The target is a polymerase beta nucleotidyltransferase domain-containing protein from Collinsella.

Target sequence: MSAADEVSMRERAHRAIAELIRPVCASHPCVEKAYVYGSYARGDFNELSDVDLWIILDRDNFDIPMTEYVDIQTELRHALKCPTDCVTAVAPDQLGKLFHPIMRDKVLVYDRTAD

Starting minibinder: SPELLKALKQAAKEVKGNPELGKAASEYLKAMEAGDANADEEGKLQFLKAIAENFGKVDPAAKKDLRDFLLVVKKESKDYIFRKFIDQIIANH

This is the structural model for those sequences.
Amino acid sequence: MSAADEVSMRERAHRAIAELIRPVCASHPCVEKAYVYGSYARGDFNELSDVDLWIILDRDNFDIPMTEYVDIQTELRHALKCPTDCVTAVAPDQLGKLFHPIMRDKVLVYDRTAD
Amino acid sequence: SPELLKALKQAAKEVKGNPELGKAASEYLKAMEAGDANADEEGKLQFLKAIAENFGKVDPAAKKDLRDFLLVVKKESKDYIFRKFIDQIIANH
């Protein structure tokens, strides 16, 4: 597999994830941004890999109940149809041990203000 | 996690009388014991939702065991917003 084929495959994975999660994220106005990280961001995923998502929630403008938090994660798992690991925060400094892995790999796949 | 499974078993006993909590606990326990990672995560989310909706409706023994379960879930989570939700459930009841 050439380097160009690997880049194309990675970019197709990012685009597929973005397309699958867009209806879920758009239906929850409190979702500000979503990033993929981990193997799907790097392109070294296999059929056993989880999709790793970092979700930024807008708690400044929304009072988000736990039930909506649960619904967002449940709906994302259903839309992606594969194991999905979500982590939520309002800012990068709330990621703890995940900060460096996420910042190294992250790819933006949803932005509430895009377009 | 053995600690989470133990806490879930204890909570499931005490919430049998509440239809929503009993069903959600039983389904989560079934998923954990089967070792199905995808169903396990789904079961956890649905049980937590049922707790958020029903915590105020259960007797003190059930509240204690649900609180113990929630504290184990919180300890095992690195999700900041999720940990804050657990604190709110415990503090309000």

Every structure and binding outcome here is a computed prediction, with no experimental measurement behind it.

Problem: Would one expect N38Y+K49N to bind less well than the starting design?

Solution: Yes, weaker binding is predicted. Both swaps sit in binder helix 3. Tyr38 keeps the backbone hydrogen bond to target Arg77 but rests on Arg77 and Cys82 instead of Pro83. Asn49 replaces lysine's salt bridge to target Asp71 with a hydrogen bond. Neither swap can be blamed alone. The start remains the parent, meaning the best design so far.

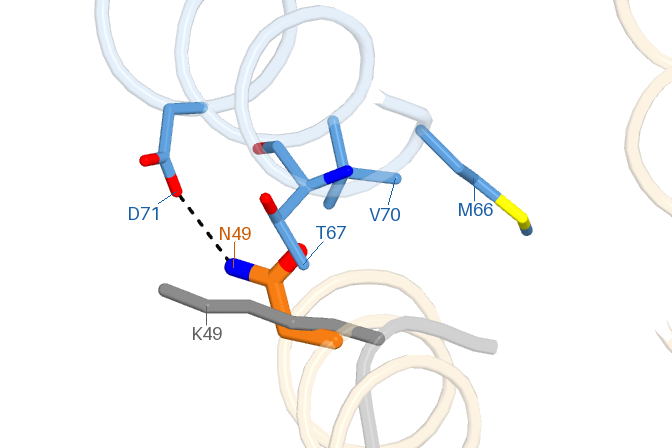
K49N near target Met66, Thr67, Val70 and Asp71, with the old side chain gray, the new one orange and target residues blue. Only one of the repeated predictions is pictured each time, with dashes for its possible hydrogen bonds; some don't hold up in repeat predictions, and the text doesn't count them.

Problem: The bar is predicted binding at least as good as the parent's. Does K49H clear it?

Solution: No, it is predicted to fall short. Binder Lys49 lies across target Thr67 and Val70 and pairs with Asp71. Histidine keeps Thr67 and hydrogen-bonds to Asp71, but loses Val70. A ring may follow this surface less easily than a flexible chain.

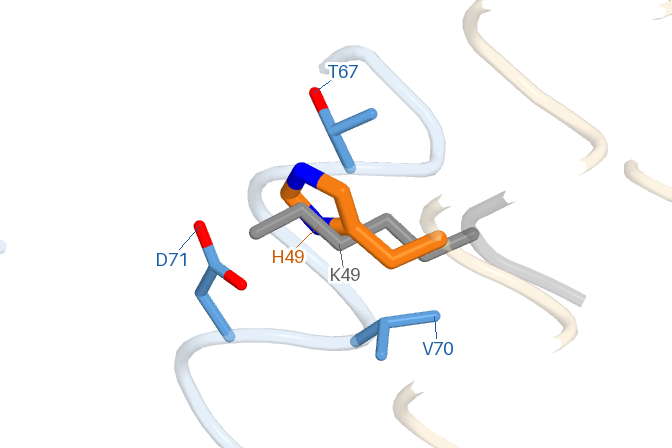
K49H beside target Thr67, Val70 and Asp71.

Problem: N38D+D79Y and the parent are predicted to bind about equally. True or false?

Solution: False; predicted binding is far worse. In the parent, loop residue Asp79 hydrogen-bonds to target Tyr69 and Thr88, while binder Asn38 meets target Arg77 and Pro83. The variant cannot be placed reliably on the target, so its contacts are unknown. A bulky ring may disrupt the loop's polar fit, but this step does not separate the swaps.

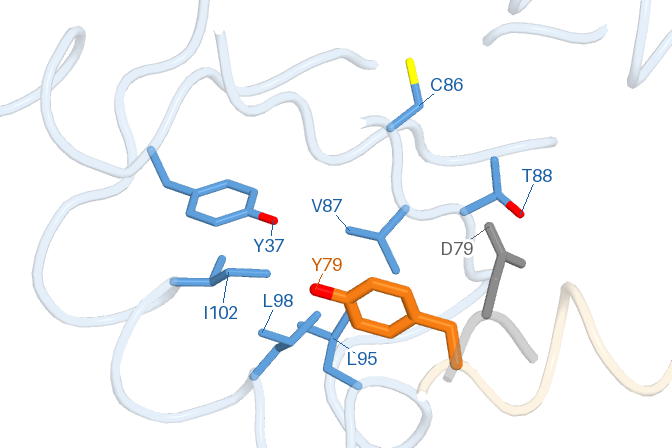
D79Y laid onto the parent's pose, with target residues including Cys86, Val87 and Thr88.

Problem: Does L45V tend to improve or spoil predicted binding?

Solution: It is predicted to spoil it. Leu45, in binder helix 3, reaches target Gln73, whereas the shorter valine touches Val70. The binder also loses its contacts with target Thr67 and a hydrogen bond to Thr74. Valine's limited reach and lower helix propensity could both contribute.

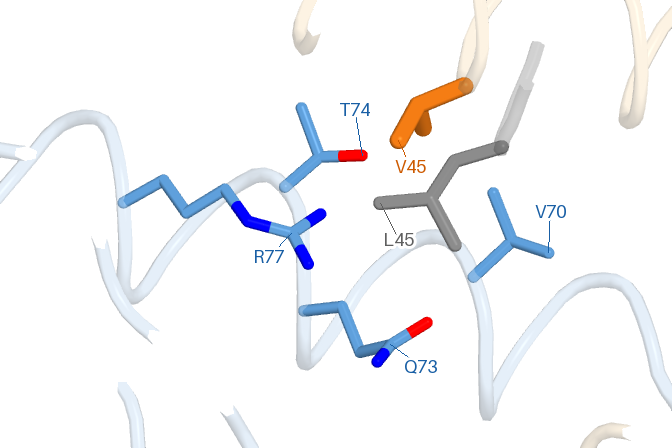
L45V among target Val70, Gln73, Thr74 and Arg77.

Problem: Is F82L predicted to be an affinity-maturing swap?

Solution: Yes, predicted affinity rises. Phe82, in binder helix 5, sits against target Met66 and Tyr69. Leucine leans mainly on Tyr69, and binder Asp79 now nestles against that ring too. A smaller hydrophobic side chain may let its neighbors settle better. F82L joins the parent.

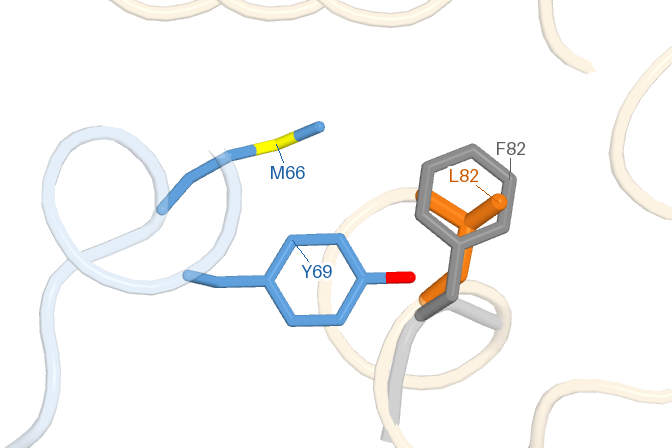
F82L beside target Met66 and Tyr69.

Problem: Does modelled binding survive E41I+I89L intact?

Solution: Yes, and it is predicted to improve. Ile41, in binder helix 3, rests on target Arg77 as glutamate did. Leu89, in helix 5, only grazes target Met66, like the isoleucine before it. Binder Asn38 gains a backbone hydrogen bond to target Arg77, but the contacts do not reveal which swap helps. Both carry forward.

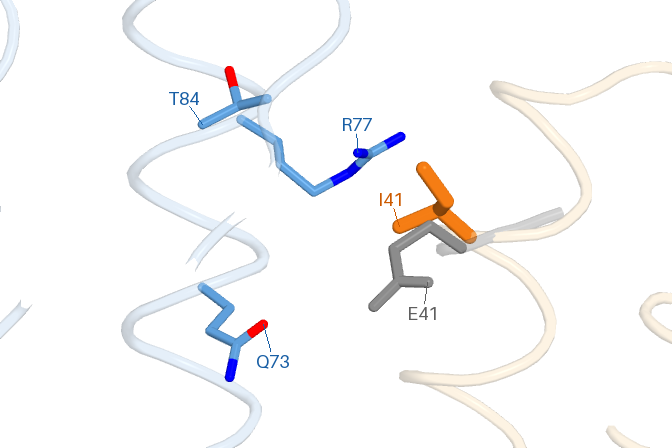
E41I near target Gln73, Arg77 and Thr84.

Problem: Is E53H+D79K expected to bind less well than the parent?

Solution: Yes, it is predicted to bind far less well. The parent's Glu53, in helix 3, touches target Thr67, and its Asp79 hydrogen-bonds to target Tyr69 and Thr88. No trustworthy bound arrangement emerges for the variant. Lysine cannot accept hydrogen bonds as aspartate does, and another large loss involving Asp79 suggests that it matters, though each came with a second swap.

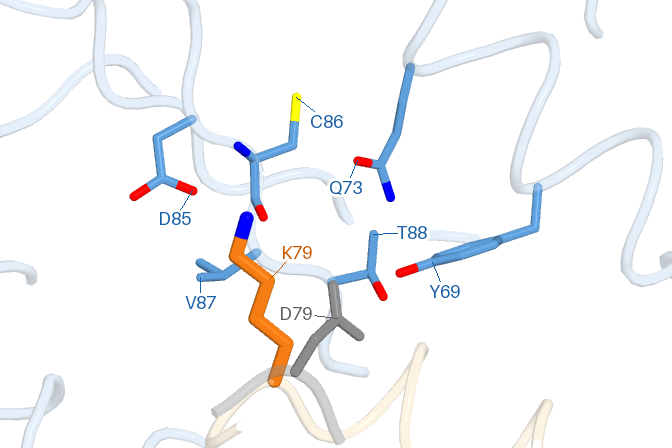
D79K overlaid on the parent's pose, with target residues including Tyr69, Asp85 and Thr88.

Problem: Is E42W expected to at least match the parent?

Solution: No, its predicted binding falls short. Glu42, in binder helix 3, forms a salt bridge with target Arg77. Tryptophan gives that up to lie on target Thr74 and His78, and the hydrogen bonds from binder Asn38 and Gln46 disappear. The added surface apparently does not repay the lost polar contacts.

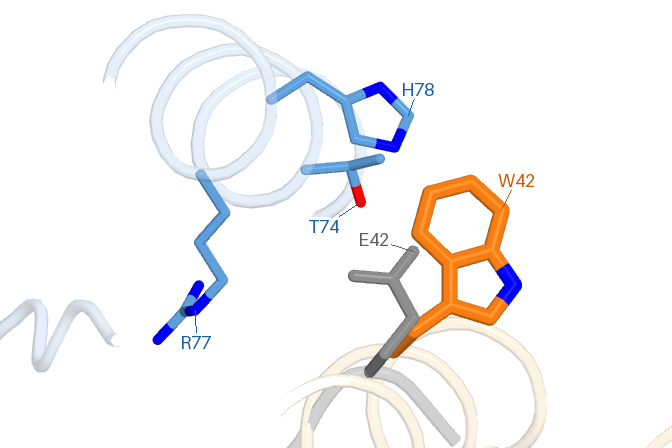
E42W beside target Thr74, Arg77 and His78.

Problem: N38W leaves computed binding about where it is. True or false?

Solution: False; the variant is predicted to bind better. Binder Asn38 engages target Arg77 and Pro83. Tryptophan keeps the backbone hydrogen bond and spreads across target Arg77, His78, Lys81, Cys82 and Pro83, while binder Ile41 gains target Thr84 and Asp85. This broad coverage seems to outweigh lost hydrogen bonds, including those to target Thr88. N38W enters the parent.

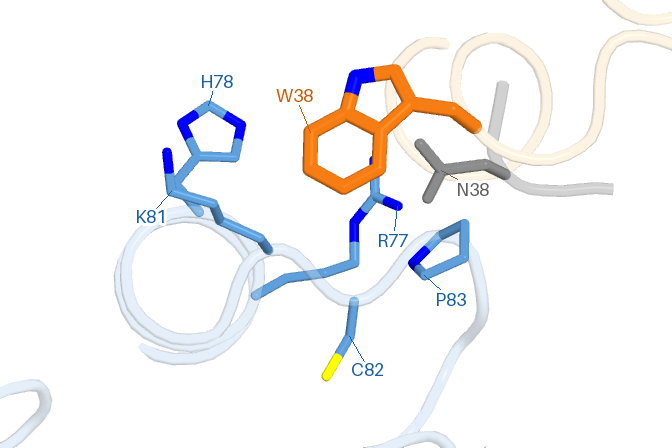
N38W with target Arg77, His78, Lys81, Cys82 and Pro83.

Problem: Is L48M expected to help or harm binding?

Solution: It is predicted to harm it. Both side chains touch target Met66 from binder helix 3, but with methionine, binder Leu45 loses target Gln73 and binder Ile81 loses target Ala89. The local contact does not explain the result; methionine's greater flexibility may carry a cost.

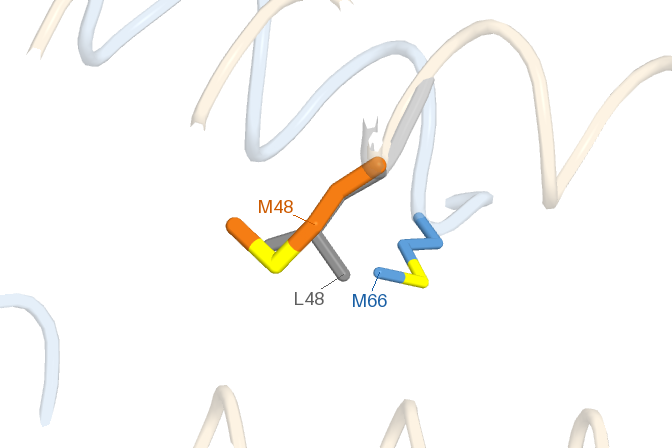
L48M next to target Met66.

Problem: Does L82T mature predicted affinity?

Solution: No, it erodes predicted affinity. Binder Leu82 only brushes target Met66 and Tyr69, and threonine makes a hydrogen bond to Tyr69 instead. With leucine ahead of both phenylalanine and threonine, this site appears to prefer a medium-sized nonpolar side chain.

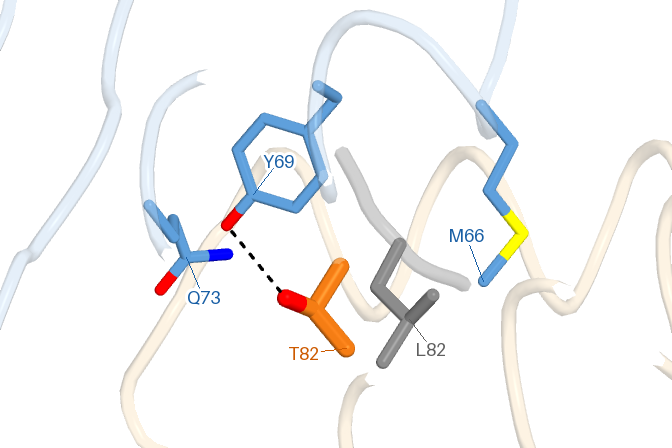
L82T near target Met66, Tyr69 and Gln73.

Problem: Does modelled binding come through Q46H+A52S intact?

Solution: No, it is predicted to weaken. In binder helix 3, Gln46 lightly touches target Thr74, whereas histidine finds no lasting partner. Binder Ser52 meets target Met66 as alanine did, but brings a hydroxyl to a greasy neighbor. That mismatch is a possible cause, though either swap could be responsible.

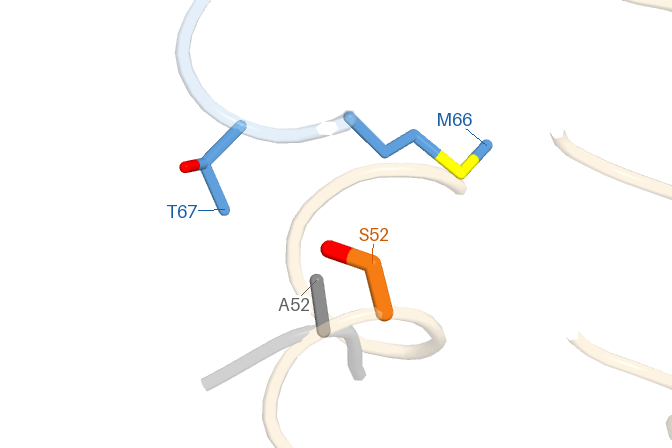
A52S beside target Met66 and Thr67.

Problem: Should I41E+I90L be expected to bind less well than the parent?

Solution: No, comparable binding is expected. Binder Glu41 keeps target Arg77 but loses Thr84 and Asp85, while binder Asp79 regains hydrogen bonds to target Thr88. Position 90, in binder helix 5, has no persistent target contact either way. Gains and losses may cancel, and the parent stays.

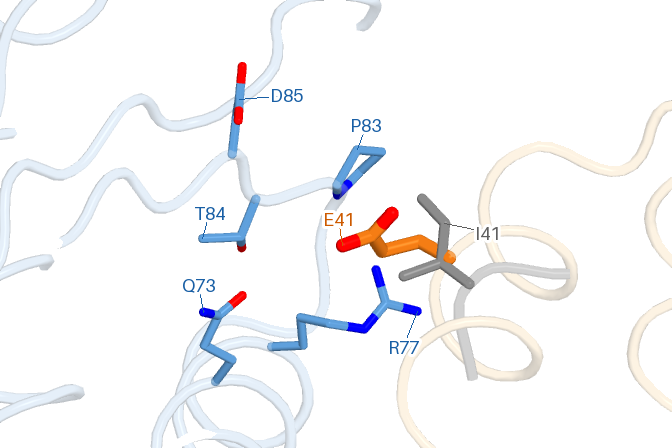
I41E among target Gln73, Arg77, Pro83, Thr84 and Asp85.

Problem: Does W38G clear the bar set by the parent?

Solution: No, it is predicted to fall far short. Glycine at binder position 38 surrenders tryptophan's whole target patch, from Arg77 to Pro83, including the backbone hydrogen bond. Having no side chain, it offers almost no packing surface and may also loosen helix 3.

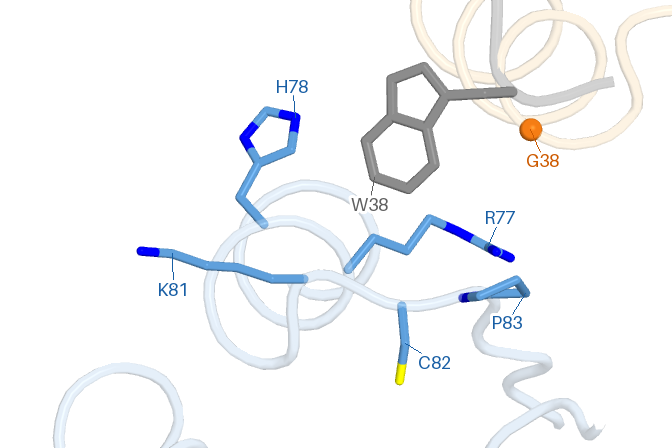
W38G with target Arg77, His78, Lys81, Cys82 and Pro83.

Problem: W38N+F85A and the parent are expected to bind about equally. True or false?

Solution: False; better binding is predicted. Binder Asn38 trades tryptophan's broad coverage for its earlier hold on target Arg77 and Pro83. In binder helix 5, Phe85 touches target Ile64, Pro65, Met66 and Tyr69, while alanine meets only Met66. Because tryptophan beat asparagine earlier, F85A is the likelier source of the gain, perhaps by relieving crowding, but it is not tested alone. Both swaps carry forward.

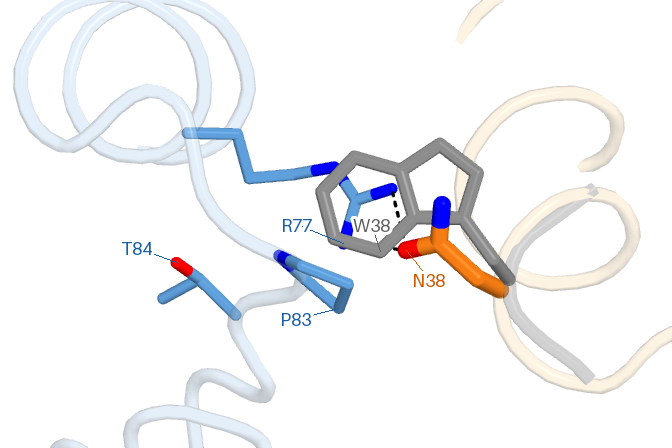
W38N near target Arg77, Pro83 and Thr84, with the old binder laid onto the new pose.

Problem: Does L45Y tend to improve or spoil predicted binding?

Solution: It is predicted to spoil it badly. Binder Leu45 now sits among target Val70, Gln73 and Thr74. Tyrosine keeps those neighbors and hydrogen-bonds to target Asp85, but binder Asn38 and Asp79 each lose a hydrogen bond. The ring may shift the interface. Valine also fared worse, so leucine's size and shape seem to suit this spot.

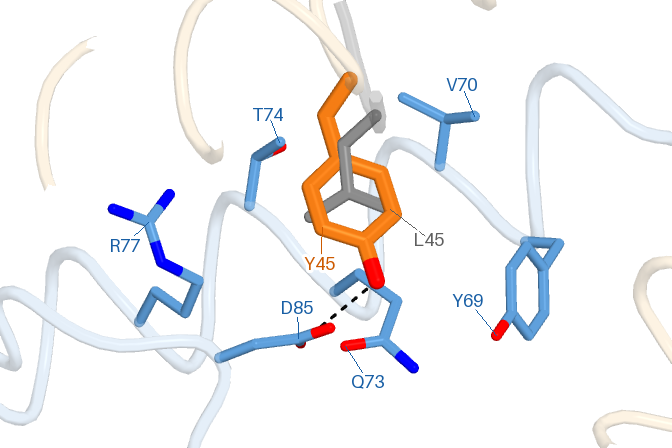
L45Y among target Tyr69, Val70, Gln73, Thr74, Arg77 and Asp85.

Problem: Is A85Y predicted to be affinity-maturing?

Solution: No, predicted affinity drops sharply. Where binder Ala85 touches only target Met66, tyrosine also reaches Arg59, Ile64, Pro65 and Tyr69, hydrogen-bonding to Arg59 and the Ile64 backbone. Meanwhile, binder Tyr80 loses target Arg59 and binder Lys78 loses target Gln94. An aromatic ring here may keep helix 5 from seating well, however rich its own contacts look.

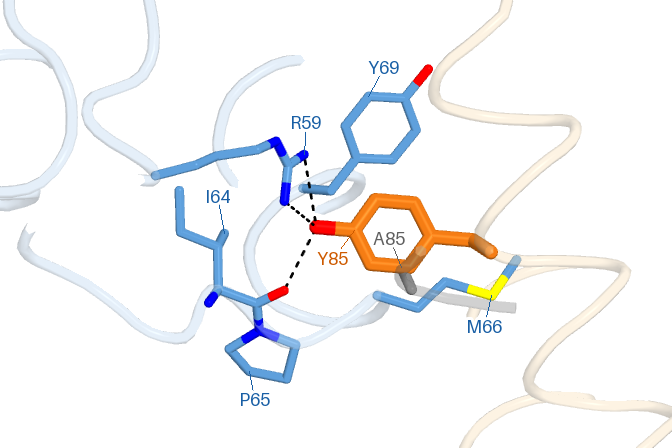
A85Y with target Arg59, Ile64, Pro65, Met66 and Tyr69.

Problem: Does modelled binding survive K49E intact?

Solution: Yes, predicted binding is about the same. Binder Glu49 still lies against target Val70, although the salt bridge to Asp71 becomes a meeting of like charges. That bridge therefore seems to add little in this parent, and the earlier histidine loss may reflect shape more than charge. The parent keeps Lys49.

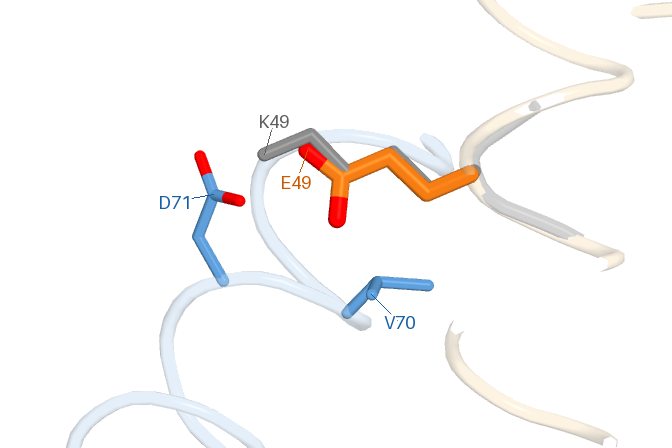
K49E beside target Val70 and Asp71.

The best design in the series carries E41I+F82L+F85A+I89L, with position 38 back at asparagine. It is predicted to bind far better than the start, with a confidently modelled interface.

Final sequence: SPELLKALKQAAKEVKGNPELGKAASEYLKAMEAGDANADIEGKLQFLKAIAENFGKVDPAAKKDLRDFLLVVKKESKDYILRKAIDQLIANH

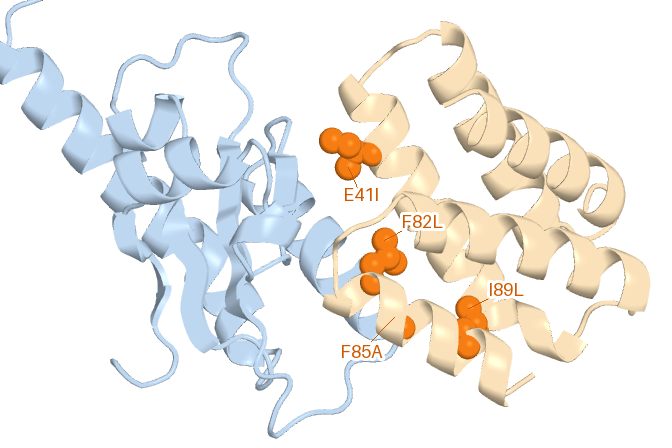
The final complex, with the target pale blue, the binder pale orange and side chains that differ from the start as orange spheres.

The predictions favor modest nonpolar side chains against the target helix running from Met66 to Arg77. Binder Leu48, Ala52, Leu82 and Ala85 gather around target Met66, Leu45 fits among target Val70, Gln73 and Thr74, and Ile81 covers target Leu57, Arg59, Ile64 and Tyr69.

Polar contacts flank this core: binder Asn38 and Glu42 engage target Arg77, and binder Asp79 hydrogen-bonds to target Thr88. Binder position 38 can use either asparagine's hydrogen bonding or tryptophan's broad face, while 41 and 49 appear to tolerate glutamate.

On the binder, the predictions disfavor aromatic rings at 42, 45, 82 and 85, along with Gly38, Val45, Met48, His49 and Thr82. Replacing Asp79 also looks risky, though that evidence comes from paired swaps. Overall, the predictions favor side chains sized to let both binder helices settle, even when a larger one would touch more of the target.